# Substitutions in a minibinder against Ribonuclease 3

The target is the RNase III domain of Ribonuclease 3 from *Chloroflexus aurantiacus*.

Target sequence: LAELERAIGITFRDRTLLQTAFMHRSLFNEQPHLLNHLTDNERLEFLGDSVLHFVTTTWLFETFPDQDEATLTNWRAALVSTKGLAECAAQFNLGQYAYLSRGEDNPGGRSRQKLLADLFEALVGAIYLDQG

Starting binder: NDDEEEDKYIKKLLKQLKKELKKAAKKAGFEGGESEEEDVFRFILSFRSKRFGGYDPKFLKLLAFMILFVTFGFDDEDADPEHLFRILQRSRQ

Structure prediction before any mutation:
């Protein structure tokens, strides 16, 4: 995970947040006892989705004052689409850090667009909580 | 097929955004860097919104890279992801 911190230029104060962002629910479906000490990334994904939309909205609004609402809405959807987020997540190779069940960890599984997009959103949520 | 149609639509939107983003960056005076991608990245990083409690500069850097990569890297067949990544690394603080 230190390699990821260097790649994104962010050093976490609470590295548990960073670790949690990569805890896919499939791991806990396979090994439920891990919930005694760990948690999956679903809540971080939930938070990160909202943070990402909000920041993207404010950036679009202030950067393009002459564009109408319909255009800004369409651009936001394209920027934060599953495909767009997955492409960005792939650039940082986020899939390699994911903790998955053996069934999910198949050839190509760490490169699935939905997984990658969810990881990026969870990462955003973790960064948001860690910034102070 | 619906997936191909959605991909074409998303690509069209991103090409439009890329064009307007380049224009906005140039109008704001971000030009003359080593590449157009670098100029645009610096333009996005110049975003400041104190109305929302301020964003951690490192967090804004990640978001600026996301916007740059999605607009230039995803939509361009000749995109050079390593070049975009080097731009991110050179902007370290």
């Amino acid at each position: 995970l230190a390699e990821l911190e260097r790649a994104i230029g962010i050093t976490f104060r609470d590295r548990t947040l960073l670790q949690t962002a990569f805890m896919h629910r499939s791991l806990f479906n396979e090994q439920p006892h891990l919930l005694n000490h760990l948690t999956d990334n679903e809540r971080l994904e939930f938070l990160g989705d909202s943070v990402l939309h909000f920041v993207t909205t404010t950036w679009l609004f202030e950067t393009f004052p002459d564009q109408d609402e319909a255009t800004l809405t369409n651009w936001r959807a394209a920027l934060v689409s599953t495909k767009g987020l997955a492409e960005c997540a792939a650039q940082f190779n986020l899939g390699q850090y994911a903790y998955l069940s053996r069934g999910e960890d198949n050839p190509g599984g760490r490169s699935r667009q939905k997984l990658l997009a969810d990881l990026f959103e969870a990462l955003v949520g973790a960064i948001y909580l860690d910034q102070g | 097929n619906d997936d191909e149609e959605e991909d074409k639509y998303i690509k069209k939107l991103l090409k439009q955004l890329k064009k307007e983003l380049k224009k906005a960056a140039k109008k704001a005076g971000f030009e003359g860097g080593e590449s157009e991608e670098e100029d645009v990245f610096r333009f996005i990083l110049s975003f400041r919104s104190k109305r929302f409690g301020g964003y951690d500069p490192k967090f804004l850097k990640l978001l600026a890279f996301m916007i740059l990569f999605v607009t230039f890297g995803f939509d361009d067949e000749d995109a050079d992801p390593e070049h975009l990544f080097r731009i991110l690394q050179r902007s370290r603080q």

All structures and outcomes here are computed predictions, not measurements.

## Glu31→Asp, Tyr55→Phe, Asp56→Ser

With Glu31→Asp, Tyr55→Phe and Asp56→Ser, binding is expected to stay level with the starting design. Binder Phe55 keeps target Val55 and adds Val51 and Tyr128, while binder position 31 makes no lasting contact. Losing the salt bridge from binder Asp7 to target Lys83 may offset the added packing. The starting design remains the parent, the best design so far, which only an improved mutant replaces.

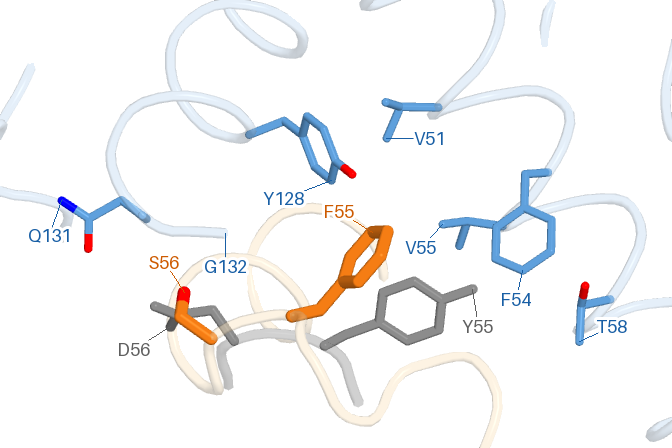
Tyr55→Phe and Asp56→Ser are shown near target Val55, Tyr128 and Gly132, with old side chains gray, new ones orange and target residues blue. Each close-up shows one of several predicted models, with close polar atoms joined by dashes; the text counts only contacts that most of the models share.

## Leu13→Phe, Ile44→Leu

Bearing Leu13→Phe and Ile44→Leu, the binder is predicted to bind with unchanged strength. Binder Leu13 touches target Asn74, Trp75 and Ala78, whereas the bulkier phenylalanine keeps only Asn74. Either isomer at binder position 44 rests against target Trp59.

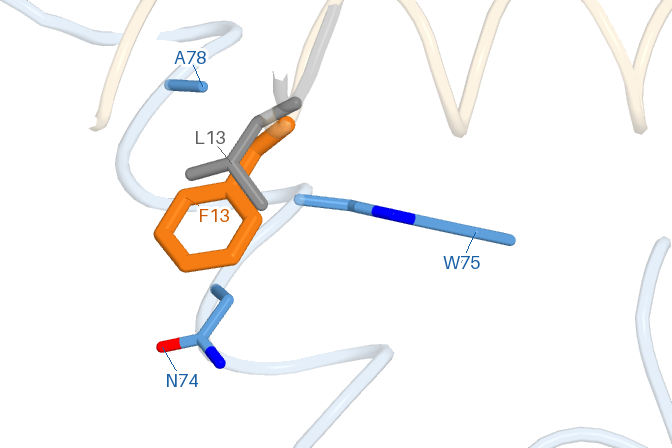
Leu13→Phe is shown with target Asn74, Trp75 and Ala78.

## Leu17→Met, Phe47→Met, Pro81→Gln

The Leu17→Met, Phe47→Met, Pro81→Gln mutant is a slightly stronger predicted binder than the parent. Binder Met17 loses target Phe64, Met47 only grazes target Trp59, and Gln81 makes marginal contact. A new salt bridge from binder Arg51 to target Glu62 may compensate, since the substituted residues' own contacts do not explain the gain. All three substitutions carry forward.

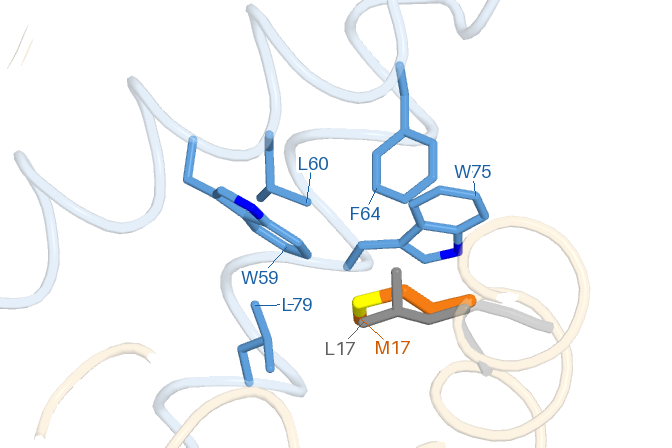
Leu17→Met is shown with target Phe64, Trp75 and Leu79.

## Val70→His, Arg92→Leu

For the Val70→His, Arg92→Leu mutant, computed affinity declines. Binder His70 hydrogen-bonds to the backbone of target Leu79 and Gly84, but puts a larger, polar ring where valine packed, possibly at a cost in desolvation. Binder Leu92 gives up arginine's hydrogen bonds to the backbone of target Arg6, Ala7 and Ile8. Either change could contribute, and neither is kept.

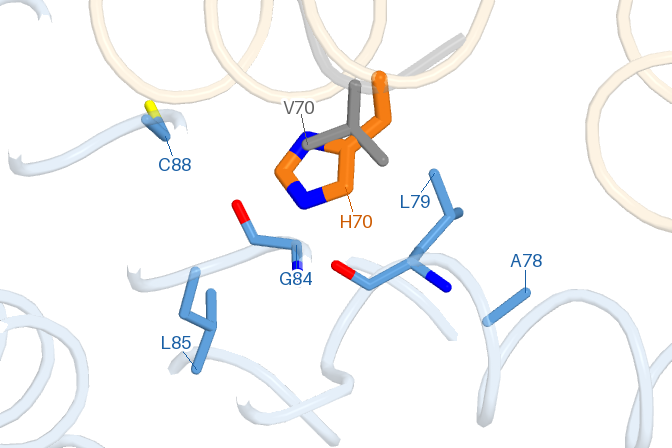
Val70→His is shown with target Leu79 and Gly84.

## Met17→Leu, Leu88→Phe

Swapping in Met17→Leu and Leu88→Phe is predicted to strengthen binding. Restoring binder Leu17 recovers target Phe64, while binder Phe88 keeps target Phe92 and also reaches Ile8. Both extend hydrophobic packing, a plausible source of the gain, and both enter the parent.

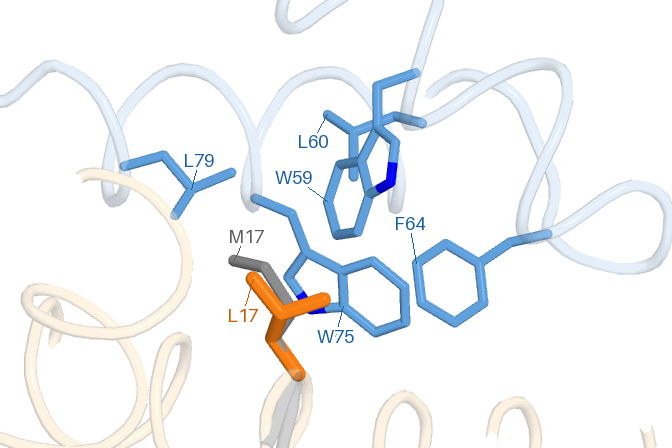
Met17→Leu is shown with target Phe64, Trp75 and Leu79.

## Ile67→Trp, Phe69→Ser

Once Ile67→Trp and Phe69→Ser are made, binding is expected to match the parent's. Binder Trp67 reaches beyond target Trp59 to Val55, Leu79 and Thr56, hydrogen-bonding to the last. Binder Ser69 trades aromatic packing against target Glu87, Cys88 and Gln91 for a hydrogen bond to Gln91. The two effects may cancel.

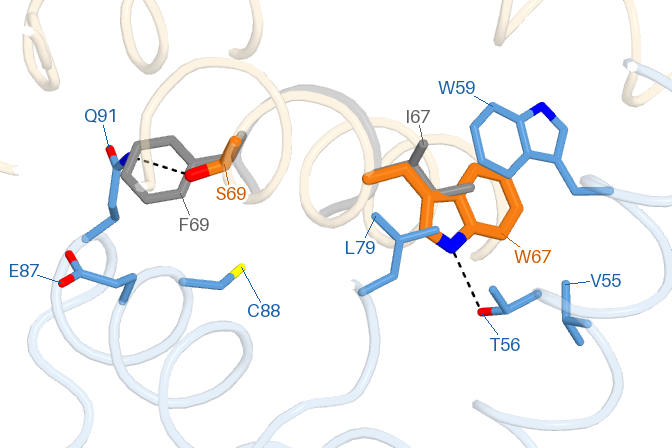
Ile67→Trp and Phe69→Ser are shown with target Thr56, Trp59 and Gln91.

## Lys58→Asn, Asp75→Phe, Arg92→Leu

Carrying Lys58→Asn, Asp75→Phe and Arg92→Leu, the binder is modelled to bind about as strongly as before. Its Asn58 hydrogen-bonds to the backbone of target Gly9, Phe75 meets target Lys83, and Leu92 meets target Ile8. Losses elsewhere, including binder Ile10 against target Ala78, may balance these additions.

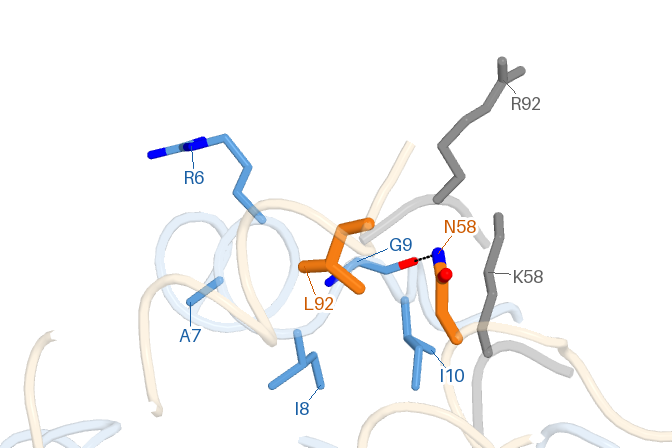
Lys58→Asn and Arg92→Leu are shown with target Ile8 and Gly9.

## Met47→Leu, Tyr55→Phe, Asp56→Ser

The Met47→Leu, Tyr55→Phe, Asp56→Ser mutant is much like the parent in predicted binding. Binder Leu47 adds target Glu62, Phe55 spreads onto target Val51 and Phe54, and Ser56 pairs its backbone with that of target Gly132. Again, broader contact from this loop brings no clear advantage.

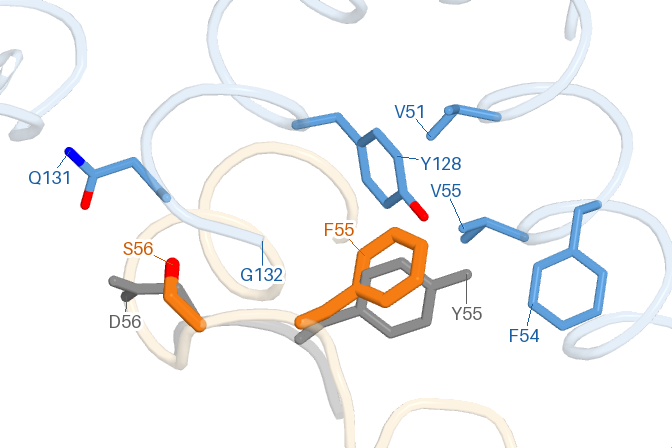
Tyr55→Phe and Asp56→Ser are shown with target Val51, Phe54 and Gly132.

## Tyr55→Trp, Lys58→Asn, Phe74→Ala

For the Tyr55→Trp, Lys58→Asn, Phe74→Ala mutant, predicted affinity improves slightly. The larger ring of binder Trp55 covers target Val51 and Gln131 as well as Val55 and Tyr128, and binder Asn58 again bonds to the backbone of target Gly9. These gains may outweigh the packing that binder Phe74 supplied against target Lys83, Gly84 and Glu87. This mutant becomes the parent.

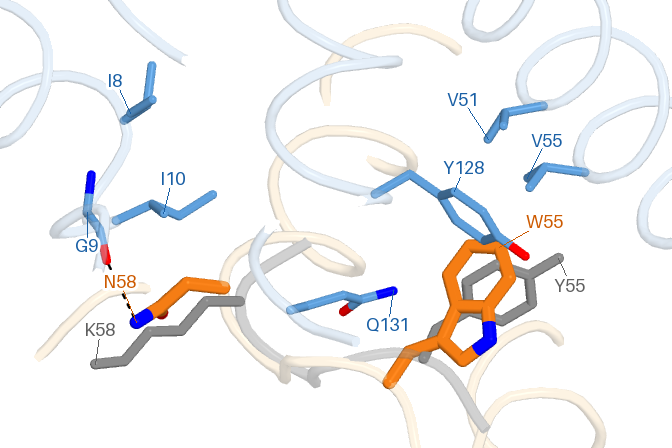
Tyr55→Trp and Lys58→Asn are shown with target Gly9, Val51 and Tyr128.

## Leu17→Gln, Asp56→Asn, Arg92→Leu

Introducing Leu17→Gln, Asp56→Asn and Arg92→Leu is expected to leave an equally good binder. Its Gln17 loses target Phe64 and Leu79 but hydrogen-bonds to the backbone of target Trp75, perhaps easing the cost of a polar group there. Binder Asn56 bonds to target Gln131, and Leu92 trades a hydrogen bond for packing against target Ile8.

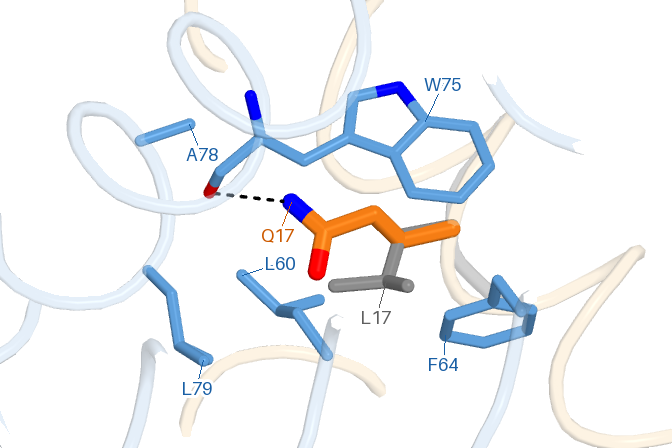
Leu17→Gln is shown with target Phe64, Trp75 and Leu79.

## Phe43→Ser, Phe65→Val

With Phe43→Ser and Phe65→Val, binding is expected to fall far below the parent's. Binder Ser43 loses target Thr63. Binder Phe65 lies against target Cys88 and Phe92, whereas the shorter valine scarcely reaches Phe92. Removing two large rings probably leaves gaps and may loosen the binder's own fold, though their shares cannot be separated. Both phenylalanines stay.

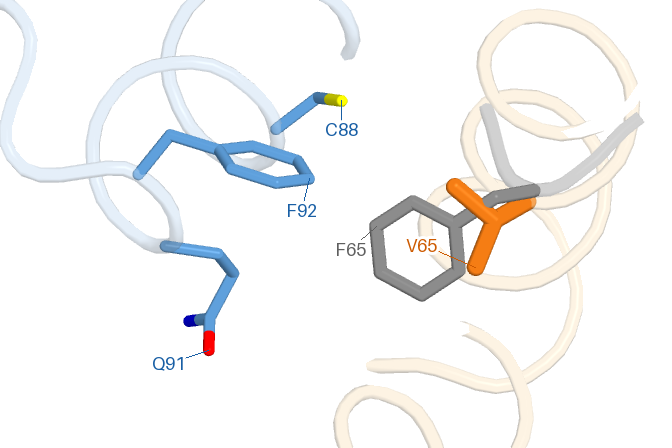
Phe65→Val is shown with target Cys88, Gln91 and Phe92.

## Met47→Lys, Asp75→Phe, Arg92→Leu

Bearing Met47→Lys, Asp75→Phe and Arg92→Leu, the binder is predicted to bind more strongly. Its Phe75 lies against target Lys83 and Gly84, where aspartate had no stable partner. Binder Leu92 adds target Ile8, while Lys47 only brushes target Trp59, Glu62 and Thr63.

The same Phe75 and Leu92 gave no gain alongside Lys58→Asn. The difference may lie in lysine's positive charge near target Glu62, or in the changed parent, which now has Ala74 beside Phe75. All three substitutions carry forward.

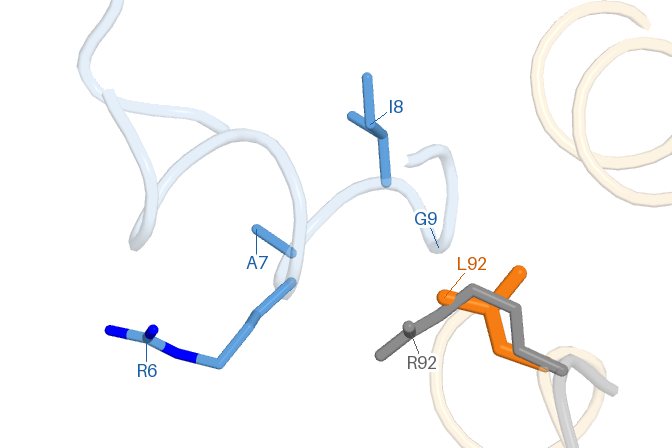
Arg92→Leu is shown with target Arg6, Ile8 and Gly9.

## Tyr9→Leu, Gln16→Tyr, Trp55→Leu

The Tyr9→Leu, Gln16→Tyr, Trp55→Leu mutant is about level with the parent in computed binding. Binder Leu55 loses nearly all of tryptophan's packing, and Leu9 has no consistent contact. Binder Tyr16 may compensate by lying against target Trp75 and hydrogen-bonding to target Gln67.

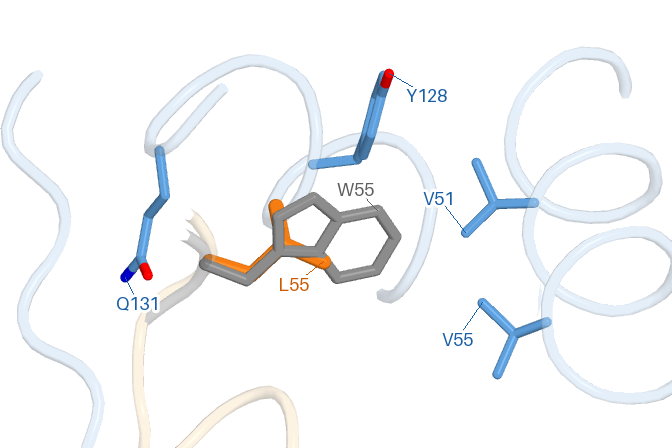
Trp55→Leu is shown with target Val51, Val55 and Tyr128.

## Trp55→Asn, Phe59→Tyr, Thr71→Leu

For the Trp55→Asn, Phe59→Tyr, Thr71→Leu mutant, modelled affinity declines. Binder Asn55 abandons target Val51, Val55 and Tyr128. Binder Tyr59 bonds to the backbone of target Val124 but brings a hydroxyl into largely nonpolar surroundings, and Leu71 gains packing against target Leu79. Because leucine at binder position 55 also shed contacts without a net penalty, added polarity or a lack of compensation may matter here. The parent stands.

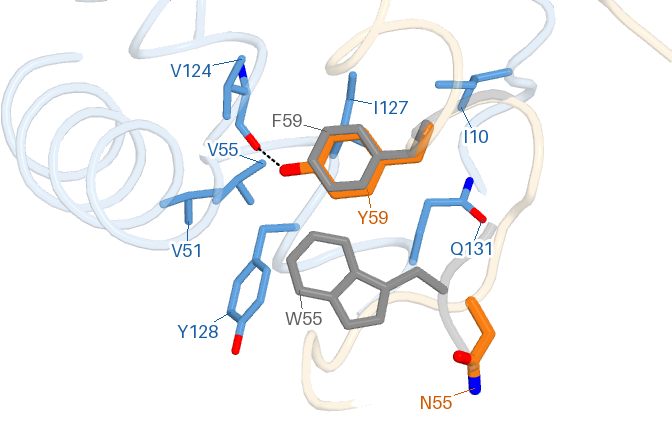
Trp55→Asn and Phe59→Tyr are shown with target Val55, Val124 and Tyr128.

## Arg48→Leu

Swapping in Arg48→Leu is predicted to give a stronger binder. Arginine touches target Val55 and Trp59, and leucine only Trp59, against which binder Lys47 now also settles. Leucine probably suits this nonpolar patch because it packs without drawing a charged group out of water. The gain belongs to this single substitution, which enters the parent.

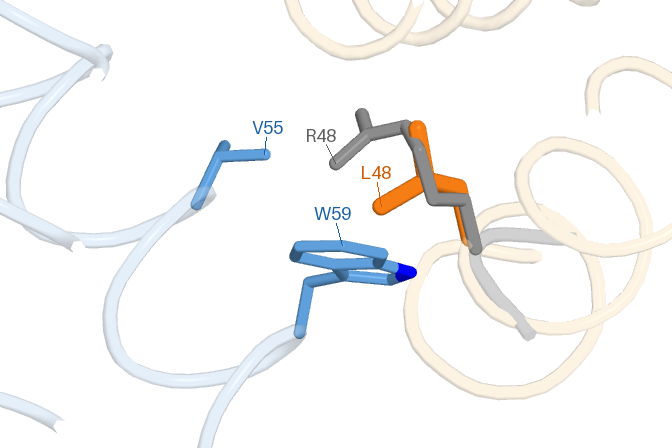
Arg48→Leu is shown with target Val55 and Trp59.

## Asp56→Arg, Asn58→His

Once Asp56→Arg and Asn58→His are made, binding is expected to hold steady. Binder Arg56 forms a salt bridge with target Asp130 but also approaches target Arg13, so repulsion may cancel attraction. Binder His58 preserves the hydrogen bond to the backbone of target Gly9.

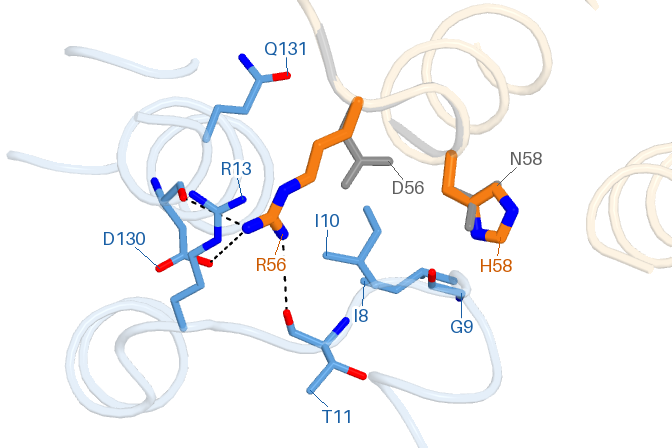
Asp56→Arg and Asn58→His are shown with target Gly9, Arg13 and Asp130.

## Gln16→Thr, Glu20→Thr, Lys47→Ser

Carrying Gln16→Thr, Glu20→Thr and Lys47→Ser, the binder is predicted to bind with unchanged strength. Its Thr16 hydrogen-bonds to target Trp75, Thr20 preserves packing against target Phe64 and Trp75, and Ser47 only skims target Trp59 and Thr63. Charge at binder positions 20 and 47 appears dispensable in this combination.

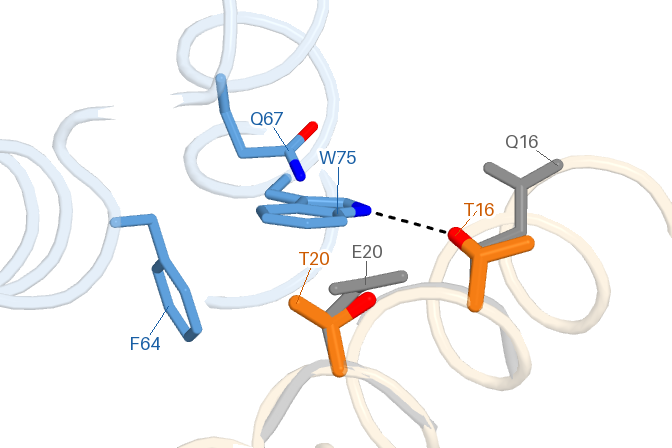
Gln16→Thr and Glu20→Thr are shown with target Phe64, Gln67 and Trp75.

## The final design and what the target favors

The best design is the Arg48→Leu mutant, with a confidently modelled interface and far better predicted binding than the start. It also carries Phe47→Lys, Tyr55→Trp, Lys58→Asn, Phe74→Ala, Asp75→Phe, Pro81→Gln, Leu88→Phe and Arg92→Leu.

Final binder: NDDEEEDKYIKKLLKQLKKELKKAAKKAGFEGGESEEEDVFRFILSKLSKRFGGWDPNFLKLLAFMILFVTFGAFDEDADQEHLFRIFQRSLQ

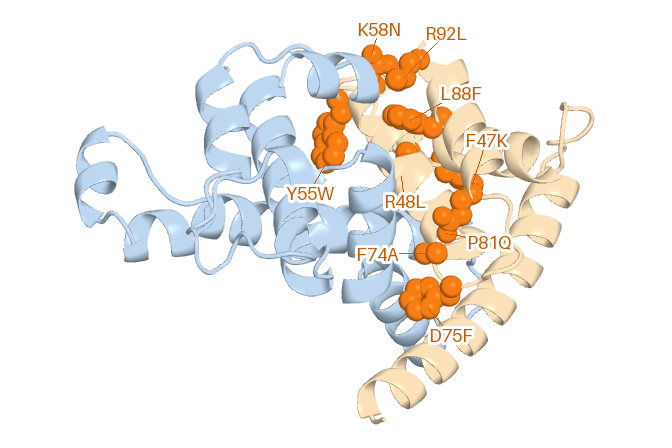
The final complex is shown with the target pale blue, the binder pale orange and side chains that differ from the start as orange spheres.

The predictions favor nonpolar side chains over the target's hydrophobic patches. The clearest case is binder Leu48 against target Trp59, a residue also covered by binder Leu21, Ile44 and Ile67. Evidence from combined substitutions supports binder Trp55 over target Val51, Val55 and Tyr128, binder Phe88 and Leu92 at target Ile8, and binder Phe75 at target Lys83 and Gly84. At binder position 58, either asparagine or histidine can hydrogen-bond to the backbone of target Gly9.

The predictions also favor keeping large rings at binder positions 43 and 65, since shrinking both causes the largest computed loss. More tentatively, they argue against histidine in place of binder Val70 and against pairing binder Asn55 with Tyr59. Extra hydrogen bonds or salt bridges bring no reliable predicted gain, so the priority is hydrophobic packing that leaves charged groups exposed to water.